Interviewer: What is the target?

Designer: It is bS16, a protein of the small ribosomal subunit, from Anaerolineae. The binder is an antibody Fv, numbered sequentially along each chain. All structures and binding effects here are computed, not measured, and may be mistaken.

Interviewer: Here are the sequences.

Target: MVRIRLRRVGSRHQPHYRVVIADKESPRDGKFIEVVGHYNPRTEPSTIVFDEEKIYHWLDVGAQPSESVEKLFKIVKLDERYQRLKAGEPQETLLAEAEELYKTRVKDPSTTHIQA

Starting binder: VH: QVQLQQSDAELVKPGASVKISCKASGYTFTDYAMHWVKQKPEQGLEWIGYILPRFDIIKYNEKFKGKATLTADKSSSTAYMQLNSLTSEDSAVYFCKMMPIEYWGQGTTLTVSS VL: DIVMTQSQKFMSTSLGNRVSVTCKASQNVRYRLAWFQQKPGQSPKTLIYSASNRFSGVPDRFTGSGSGTDFTLTINNVQSEDLAEYFCQQQYYLPLTFGGGTKLEIK

The predicted pose of the binder on its target:
Amino acid sequence: MVRIRLRRVGSRHQPHYRVVIADKESPRDGKFIEVVGHYNPRTEPSTIVFDEEKIYHWLDVGAQPSESVEKLFKIVKLDERYQRLKAGEPQETLLAEAEELYKTRVKDPSTTHIQA
Amino acid sequence: QVQLQQSDAELVKPGASVKISCKASGYTFTDYAMHWVKQKPEQGLEWIGYILPRFDIIKYNEKFKGKATLTADKSSSTAYMQLNSLTSEDSAVYFCKMMPIEYWGQGTTLTVSS
Amino acid sequence: DIVMTQSQKFMSTSLGNRVSVTCKASQNVRYRLAWFQQKPGQSPKTLIYSASNRFSGVPDRFTGSGSGTDFTLTINNVQSEDLAEYFCQQQYYLPLTFGGGTKLEIK
Repeated sequence: MVRIRLRRVGSRHQPHYRVVIADKESPRDGKFIEVVGHYNPRTEPSTIVFDEEKIYHWLDVGAQPSESVEKLFKIVKLDERYQRLKAGEPQETLLAEAEELYKTRVKDPSTTHIQA
Repeated sequence: QVQLQQSDAELVKPGASVKISCKASGYTFTDYAMHWVKQKPEQGLEWIGYILPRFDIIKYNEKFKGKATLTADKSSSTAYMQLNSLTSEDSAVYFCKMMPIEYWGQGTTLTVSS
Repeated sequence: DIVMTQSQKFMSTSLGNRVSVTCKASQNVRYRLAWFQQKPGQSPKTLIYSASNRFSGVPDRFTGSGSGTDFTLTINNVQSEDLAEYFCQQQYYLPLTFGGGTKLEIK
């Protein structure tokens, strides 16, 4: 079973998070499969950016988001967009809506890209 | 069993409007998008737009904005497409089609003749 | 708009043969590709969705393959009832777009 969870990065004085896919048995700070997002709680509004194409795939194969990740999904309406995908809306339309939303949640657009 | 039953063929004059219906049965109408497609023999198949009643979402092909208006009646499980300001270029067979479960209606022939 | 190209407008074959209908997308559409069969005077009928999944009631002699930009519908053991036109449609980008069609004739 795989999970979608937060992985802390940065210093203790400036913590921020990567959103990662990890095996259920992996330690919190251990190995992970891939990065699917970025979360910085210290900005106003908080920075929340997801790679929704990857997340849709992982949700389709049964990945379980943590409670914290679920809350982030609701803030940026990823949960609603995933329901719309399953209801027959074309995927690129949903990704484009998400991209426009993510631009409004980051003060420096150059930091909105999710690095592999 | 899923069935999409469309309204009968229409013969109309230029400048008029027409409203084509697509009555759905055999599934929960509001849970899935209903798409509309135009077919002309020389021009092939063109996608018009969709309506997703559960979320009140409507999307159009830019080519058909202003020409087509999509609506739905949730109580009768019926999707509608209204075509306005008809010209001979609007003469075609029009289909409703649900997605992601790929069922097609039987088609409605529209003839716009002077 | 994504252009879907079916390079062969017409194909001829004999009963029992294997034929392949190709469809090329101008951009990567992932696996979001459907194949339809249309006989004269009828509505299209779905053969394949999501590039390779057979729709309910479709004989197993129809198979879909490919992803991204290059897609193929293969008809094994062609039967007389397969006389039809075959269309692909990409379902990833708005507007959704169809290929120009391939008419299959049976000698």

Where is the site?

Designer: It centers on the target's G88, E89 and P90, a loop between a helix carrying E80 to A87 and another beginning at Q91. E53 lies nearby. Each variant is compared with the parent, the best design up to that point.

Interviewer: What happens with light L94->F?

Designer: Light L94, in CDR-L3, rests against the target's P90 and T93. The modelled interface deteriorates sharply, and the variant has no reliable placement on the target. An aromatic ring may be too large for this spot.

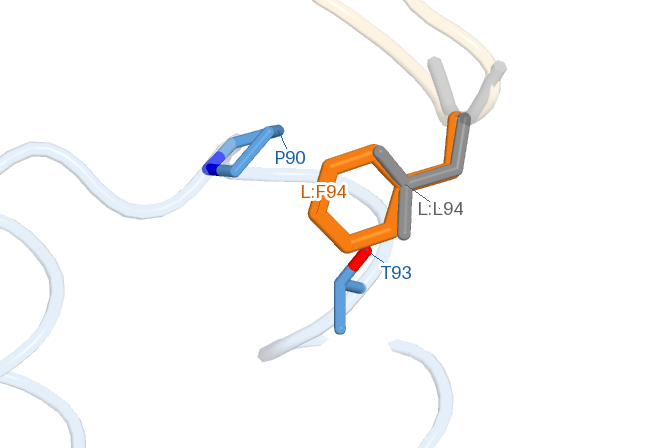
Light L94->F overlaid on the parent's pose near target P90 and T93, with the old side chain gray, the new one orange and the target blue. Only one of the repeated predictions is pictured each time, with dashes for its possible hydrogen bonds; the text goes by what most predictions agree on, which may be fewer bonds.

Interviewer: And heavy D31->M?

Designer: Heavy D31, in CDR-H1, only grazes the target's A87. The change is predicted to be strongly deleterious, leaving the binding mode uncertain. So marginal a contact does not explain the result.

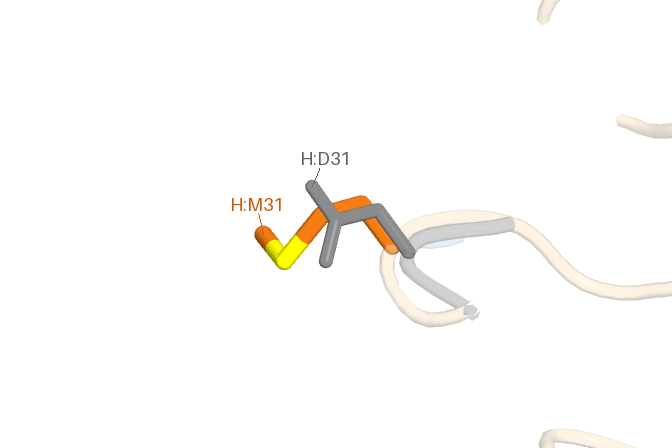
Heavy D31->M, with no target residue near enough to draw.

Interviewer: What about heavy D31->E and Y50->E with light R32->L?

Designer: Besides heavy D31's brush with A87, heavy Y50 hydrogen-bonds to the target's E89 and lies against E89 and P90, while light R32 hydrogen-bonds to Q91. Predicted binding is much weaker, with no dependable pose. Glutamate beside E89 could repel it, and leucine cannot replace arginine's hydrogen bond, but the effects are inseparable.

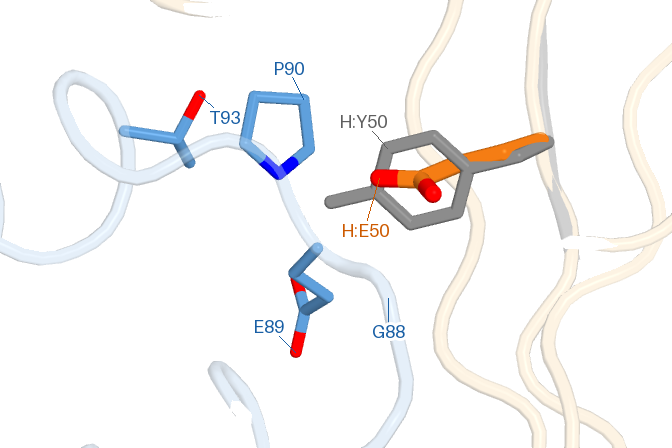
Heavy Y50->E overlaid on the parent's pose near target G88, E89, P90 and T93.

Interviewer: How does heavy D31->V fare?

Designer: This replaces the same aspartate at the edge of A87, and is predicted to be neutral. Valine stays just as peripheral, while heavy R54 gains a hydrogen bond to the target's Q83. The negative charge seems dispensable, and perhaps short side chains fit better than long ones.

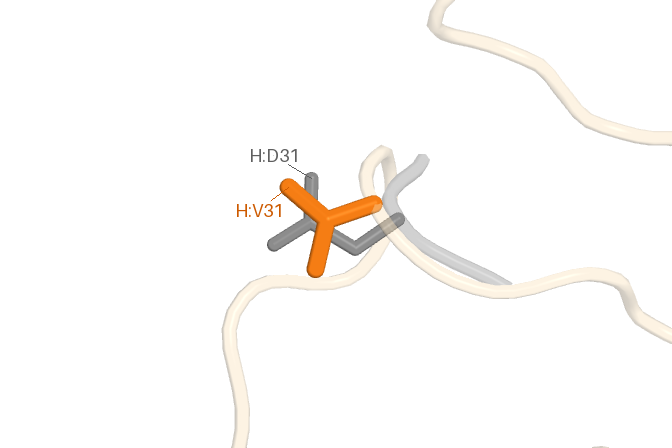
Heavy D31->V, with no target residue within drawing range.

Interviewer: What does heavy Y32->S do?

Designer: Heavy Y32 leans on the target's A87. Replacing it brings a predicted loss. Serine hardly reaches A87, so the ring probably supplies useful cover for that alanine's methyl group.

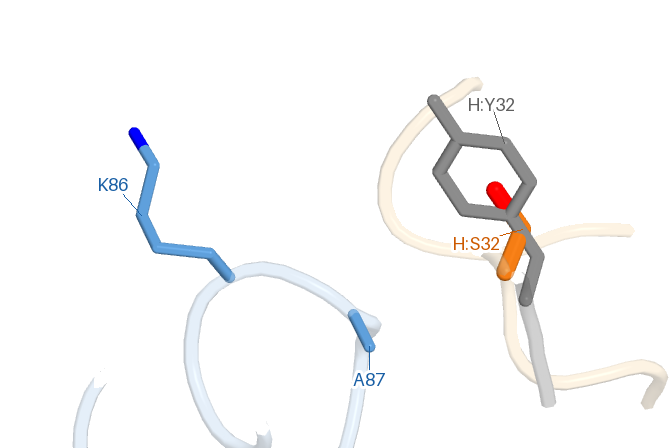
Heavy Y32->S beside target K86 and A87.

Interviewer: Take heavy F55->G with light R32->F and Y92->L.

Designer: Heavy F55 lies along the target's E80 and R84, and light R32 bonds to Q91. Light Y92 hydrogen-bonds to E53, rests on Q91 and E92, and makes a backbone-to-backbone hydrogen bond with E92. The combination is computed to be highly unfavorable, and no trustworthy pose emerges. Stripping contacts from both helices may be too much, though no single change can be blamed.

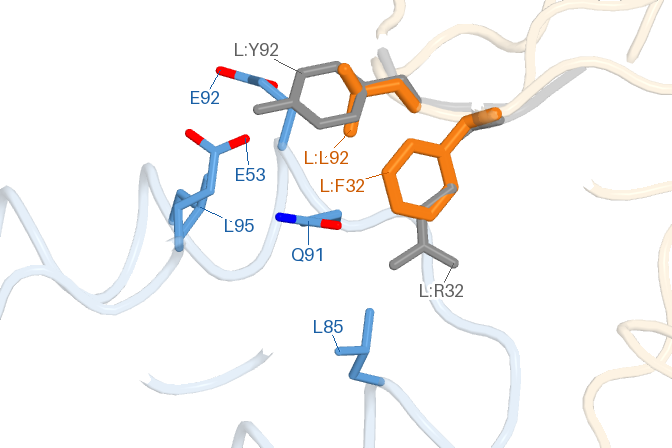
Light Y92->L and R32->F overlaid on the parent's pose near target E53, Q91 and E92.

Interviewer: And light L94->W?

Designer: Again the leucine against P90 and T93 is replaced. There is a large predicted loss, with no settled binding mode. Tryptophan is bulkier than phenylalanine, so crowding is again plausible.

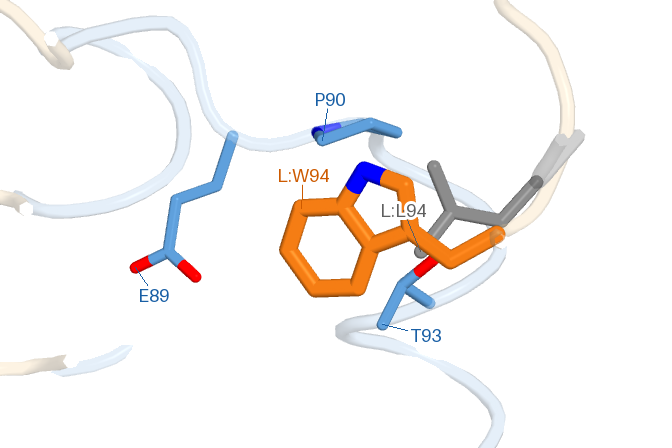
Light L94->W near target E89, P90 and T93.

Interviewer: What comes of heavy Y50->F and M99->I with light Y92->V?

Designer: Heavy Y50 engages E89 and P90, heavy M99 skims A87 and G88, and light Y92 meets E53, Q91 and E92. The modelled interface holds about level. Phenylalanine keeps the packing without the hydrogen bond, isoleucine stays marginal, and valine keeps only the backbone bond to E92.

Elsewhere, hydrogen bonds form from heavy H35 to G88's backbone and from light L94's backbone to E92. Heavy L52 loses contact with E89, heavy P100 with G88, and heavy K59 its salt bridge to E97. Gains may offset losses.

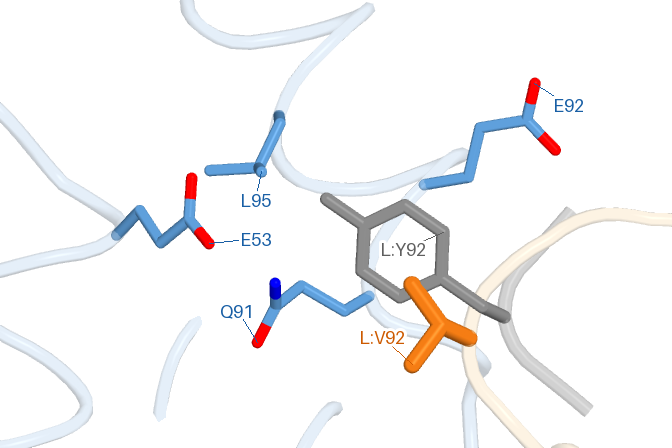
Light Y92->V among target E53, Q91, E92 and L95.

Interviewer: What about heavy L52->N?

Designer: Heavy L52, in CDR-H2, sits against the target's A87 and E89. The modelled interface improves, and this variant becomes the parent. Asparagine both touches E89 and hydrogen-bonds to it, and an amide probably suits that carboxylate better than hydrocarbon does. Heavy H35 also bonds to G88's backbone, while heavy I57 leaves E89 and heavy P100 leaves G88.

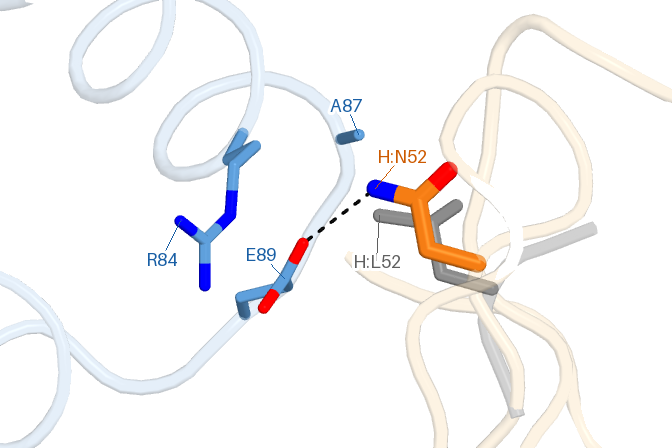
Heavy L52->N beside target R84, A87 and E89.

Interviewer: How about heavy Y50->H and I57->V with light Y93->W?

Designer: Heavy Y50 holds E89 and P90, heavy I57 touches R84, and light Y93 touches E92. Predicted binding is weaker. Histidine still meets E89 but loses the hydrogen bond and P90. Valine keeps R84, and tryptophan spreads over E92, T93 and A96.

Heavy R54 bonds to Q83 and light R30 pairs with E92, but heavy H35 and P100 lose target contacts, and heavy K59 approaches the like-charged R84. Added contact at the rim may not repay losses at the center.

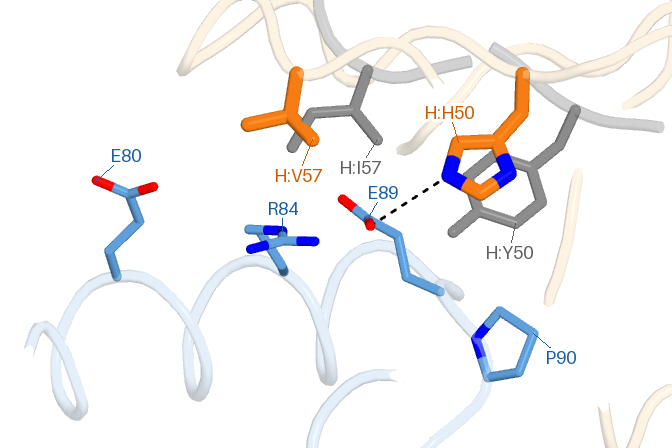
Heavy Y50->H and I57->V near target E80, R84, E89 and P90.

Interviewer: And heavy I57->W and M99->Q with light L94->Q?

Designer: Heavy I57 rests on R84, heavy M99 lightly meets A87 and G88, and light L94 contacts P90 and T93. Together they are predicted to be severely deleterious, with no credible placement. Tryptophan's bulk or the glutamines' polarity could be responsible, but none is isolated.

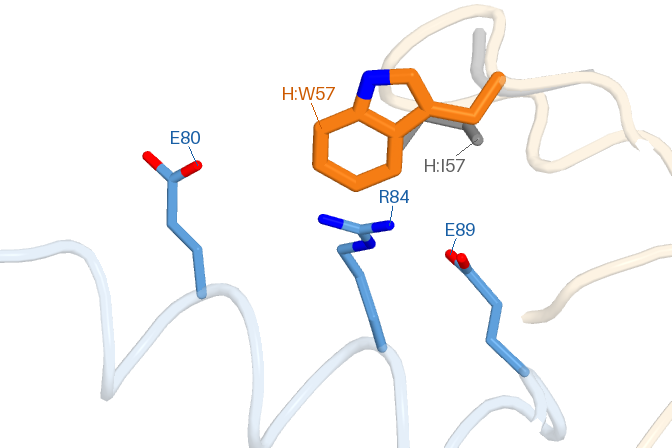
Heavy I57->W near target E80, R84 and E89.

Interviewer: What happens with light L94->A?

Designer: The leucine on P90 and T93 is replaced, for a predicted gain that is carried forward. Alanine scarcely contacts either, and heavy K59 loses its salt bridge to E97. Since every larger replacement appears in a poorer variant, I infer that space is tight here and less bulk lets the surrounding loops settle.

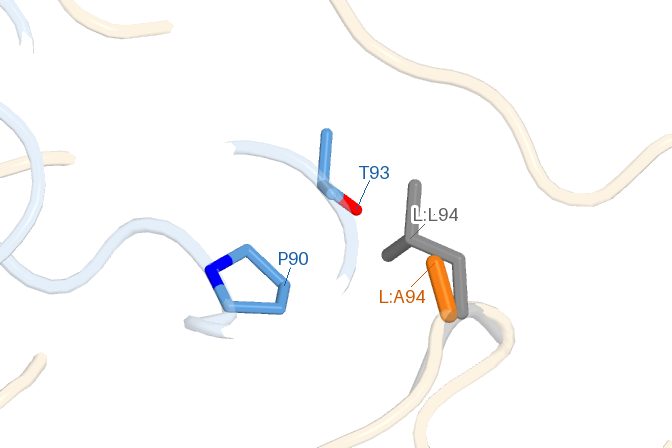
Light L94->A beside target P90 and T93.

Interviewer: And light Y92->I?

Designer: In this parent, light Y92 lies against Q91 and E92 and shares a backbone hydrogen bond with E92. The modelled interface deteriorates markedly. Isoleucine retains only the backbone bond, suggesting that the ring's packing matters. Yet valine lost that packing too without an overall penalty, so the companion changes or the different parent may matter.

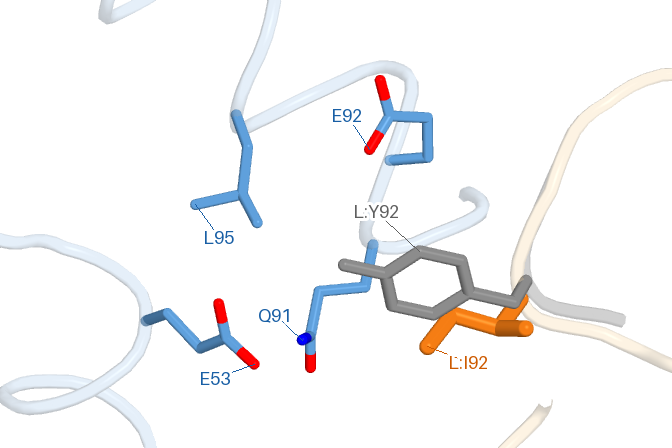
Light Y92->I among target E53, Q91, E92 and L95.

Interviewer: What of heavy R54->Q, I101->P and E102->D?

Designer: Heavy R54 just reaches the target's Q83, while heavy I101 and E102, in CDR-H3, have no lasting target contact. The set is computed to be favorable and becomes the parent. The new residues are equally peripheral, and heavy P100 loses contact with K86 and A87, so contacts do not explain it. Proline might stiffen the loop, but the credit belongs to the group.

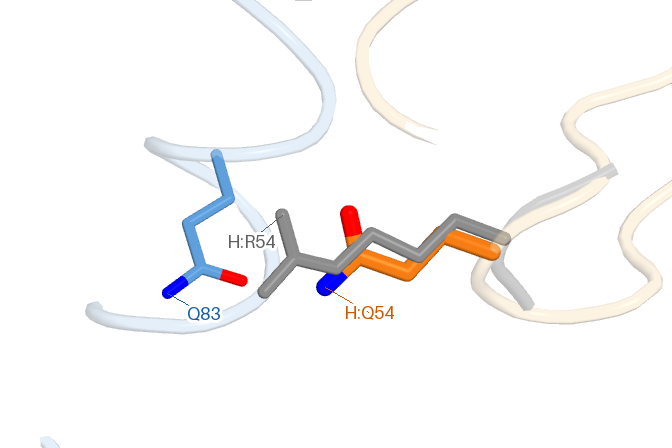
Heavy R54->Q beside target Q83.

Interviewer: How does heavy Y50->K fare?

Designer: The tyrosine hydrogen-bonds to E89 and covers E89 and P90. Predicted binding is far weaker, and the pose becomes unreliable. Lysine could in principle pair with E89, but it offers no flat face. A six-membered ring over P90 may matter more, which fits phenylalanine being tolerated and histidine losing that contact.

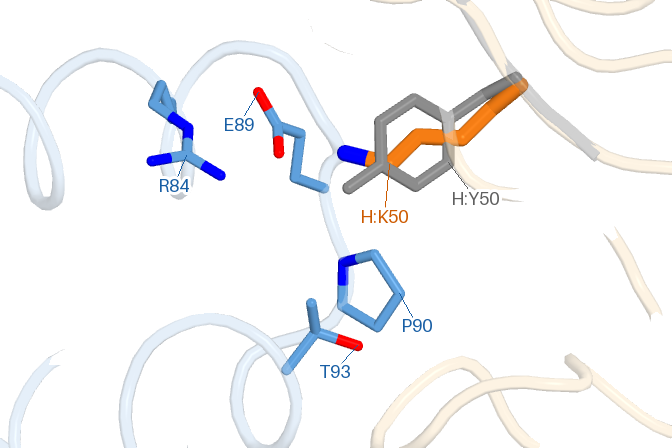
Heavy Y50->K overlaid on the parent's pose near target R84, E89, P90 and T93.

Interviewer: And light Y31->F?

Designer: Light Y31, in CDR-L1, makes no persistent contact with the target. The change is predicted to be neutral and is not kept. Phenylalanine makes none either, so the hydroxyl probably contributes little.

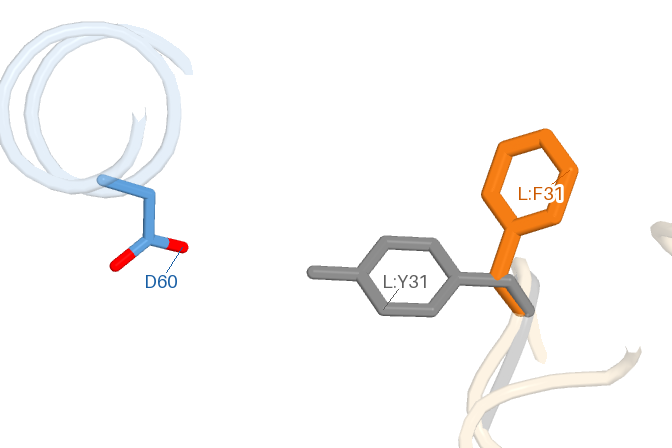
Light Y31->F with target D60.

Interviewer: What does heavy H35->F do?

Designer: Heavy H35 hydrogen-bonds to the backbone of the target's G88. Predicted binding is essentially unchanged, so histidine stays. Phenylalanine rests on G88 instead, heavy N52 adds packing against E89, and heavy K59 regains its salt bridge to E97. These may compensate for the missing bond.

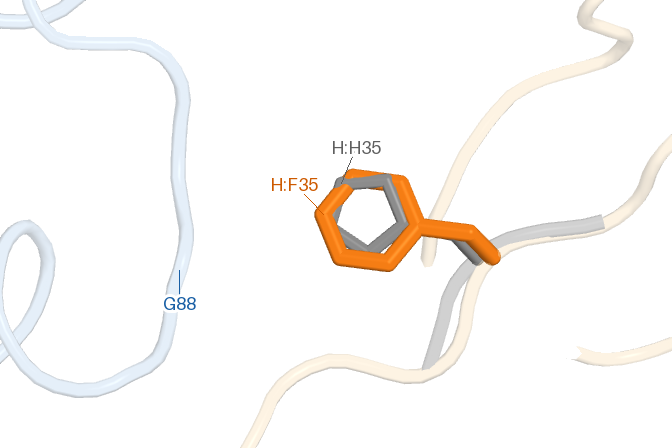
Heavy H35->F beside target G88.

Interviewer: Which design is best overall?

Designer: The one carrying heavy L52->N, R54->Q, I101->P and E102->D with light L94->A. Its interface is confidently modelled, and its predicted binding is much stronger than the starting design's.

Final binder: VH: QVQLQQSDAELVKPGASVKISCKASGYTFTDYAMHWVKQKPEQGLEWIGYINPQFDIIKYNEKFKGKATLTADKSSSTAYMQLNSLTSEDSAVYFCKMMPPDYWGQGTTLTVSS VL: DIVMTQSQKFMSTSLGNRVSVTCKASQNVRYRLAWFQQKPGQSPKTLIYSASNRFSGVPDRFTGSGSGTDFTLTINNVQSEDLAEYFCQQQYYAPLTFGGGTKLEIK

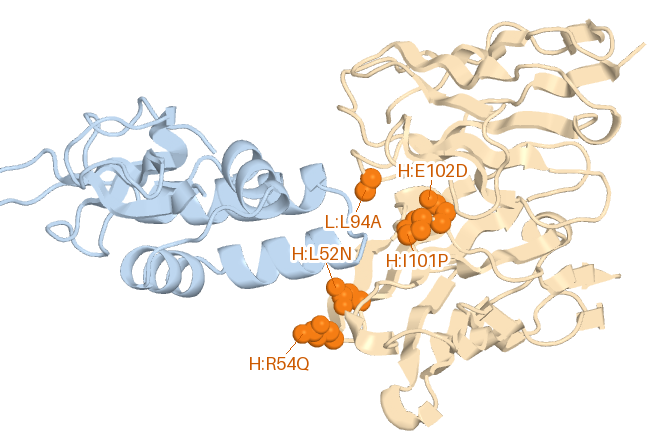
The final complex, with the target pale blue, the binder pale orange and side chains that differ from the start as orange spheres.

Interviewer: What does this target want from a binder?

Designer: The predictions favor a close fit around its A87 to E92 stretch. That means aromatic rings at heavy 32 against A87, heavy 50 over E89 and P90, and probably light 92 against Q91 and E92. They favor asparagine at heavy 52, hydrogen-bonding to E89, and a small side chain at light 94. Either histidine or phenylalanine serves at heavy 35 beside G88.

Backbone hydrogen bonds join heavy A33 to A87 and light Y92 to E92. Heavy F55 and I57 cover R84, heavy M99 meets G88, light L96 meets P90, and light R30 and R32 engage E53 and Q91, though none of these is varied alone.

The predictions argue against bulky rings at light 94, charge at heavy 50, serine at heavy 32, isoleucine at light 92 and methionine at heavy 31.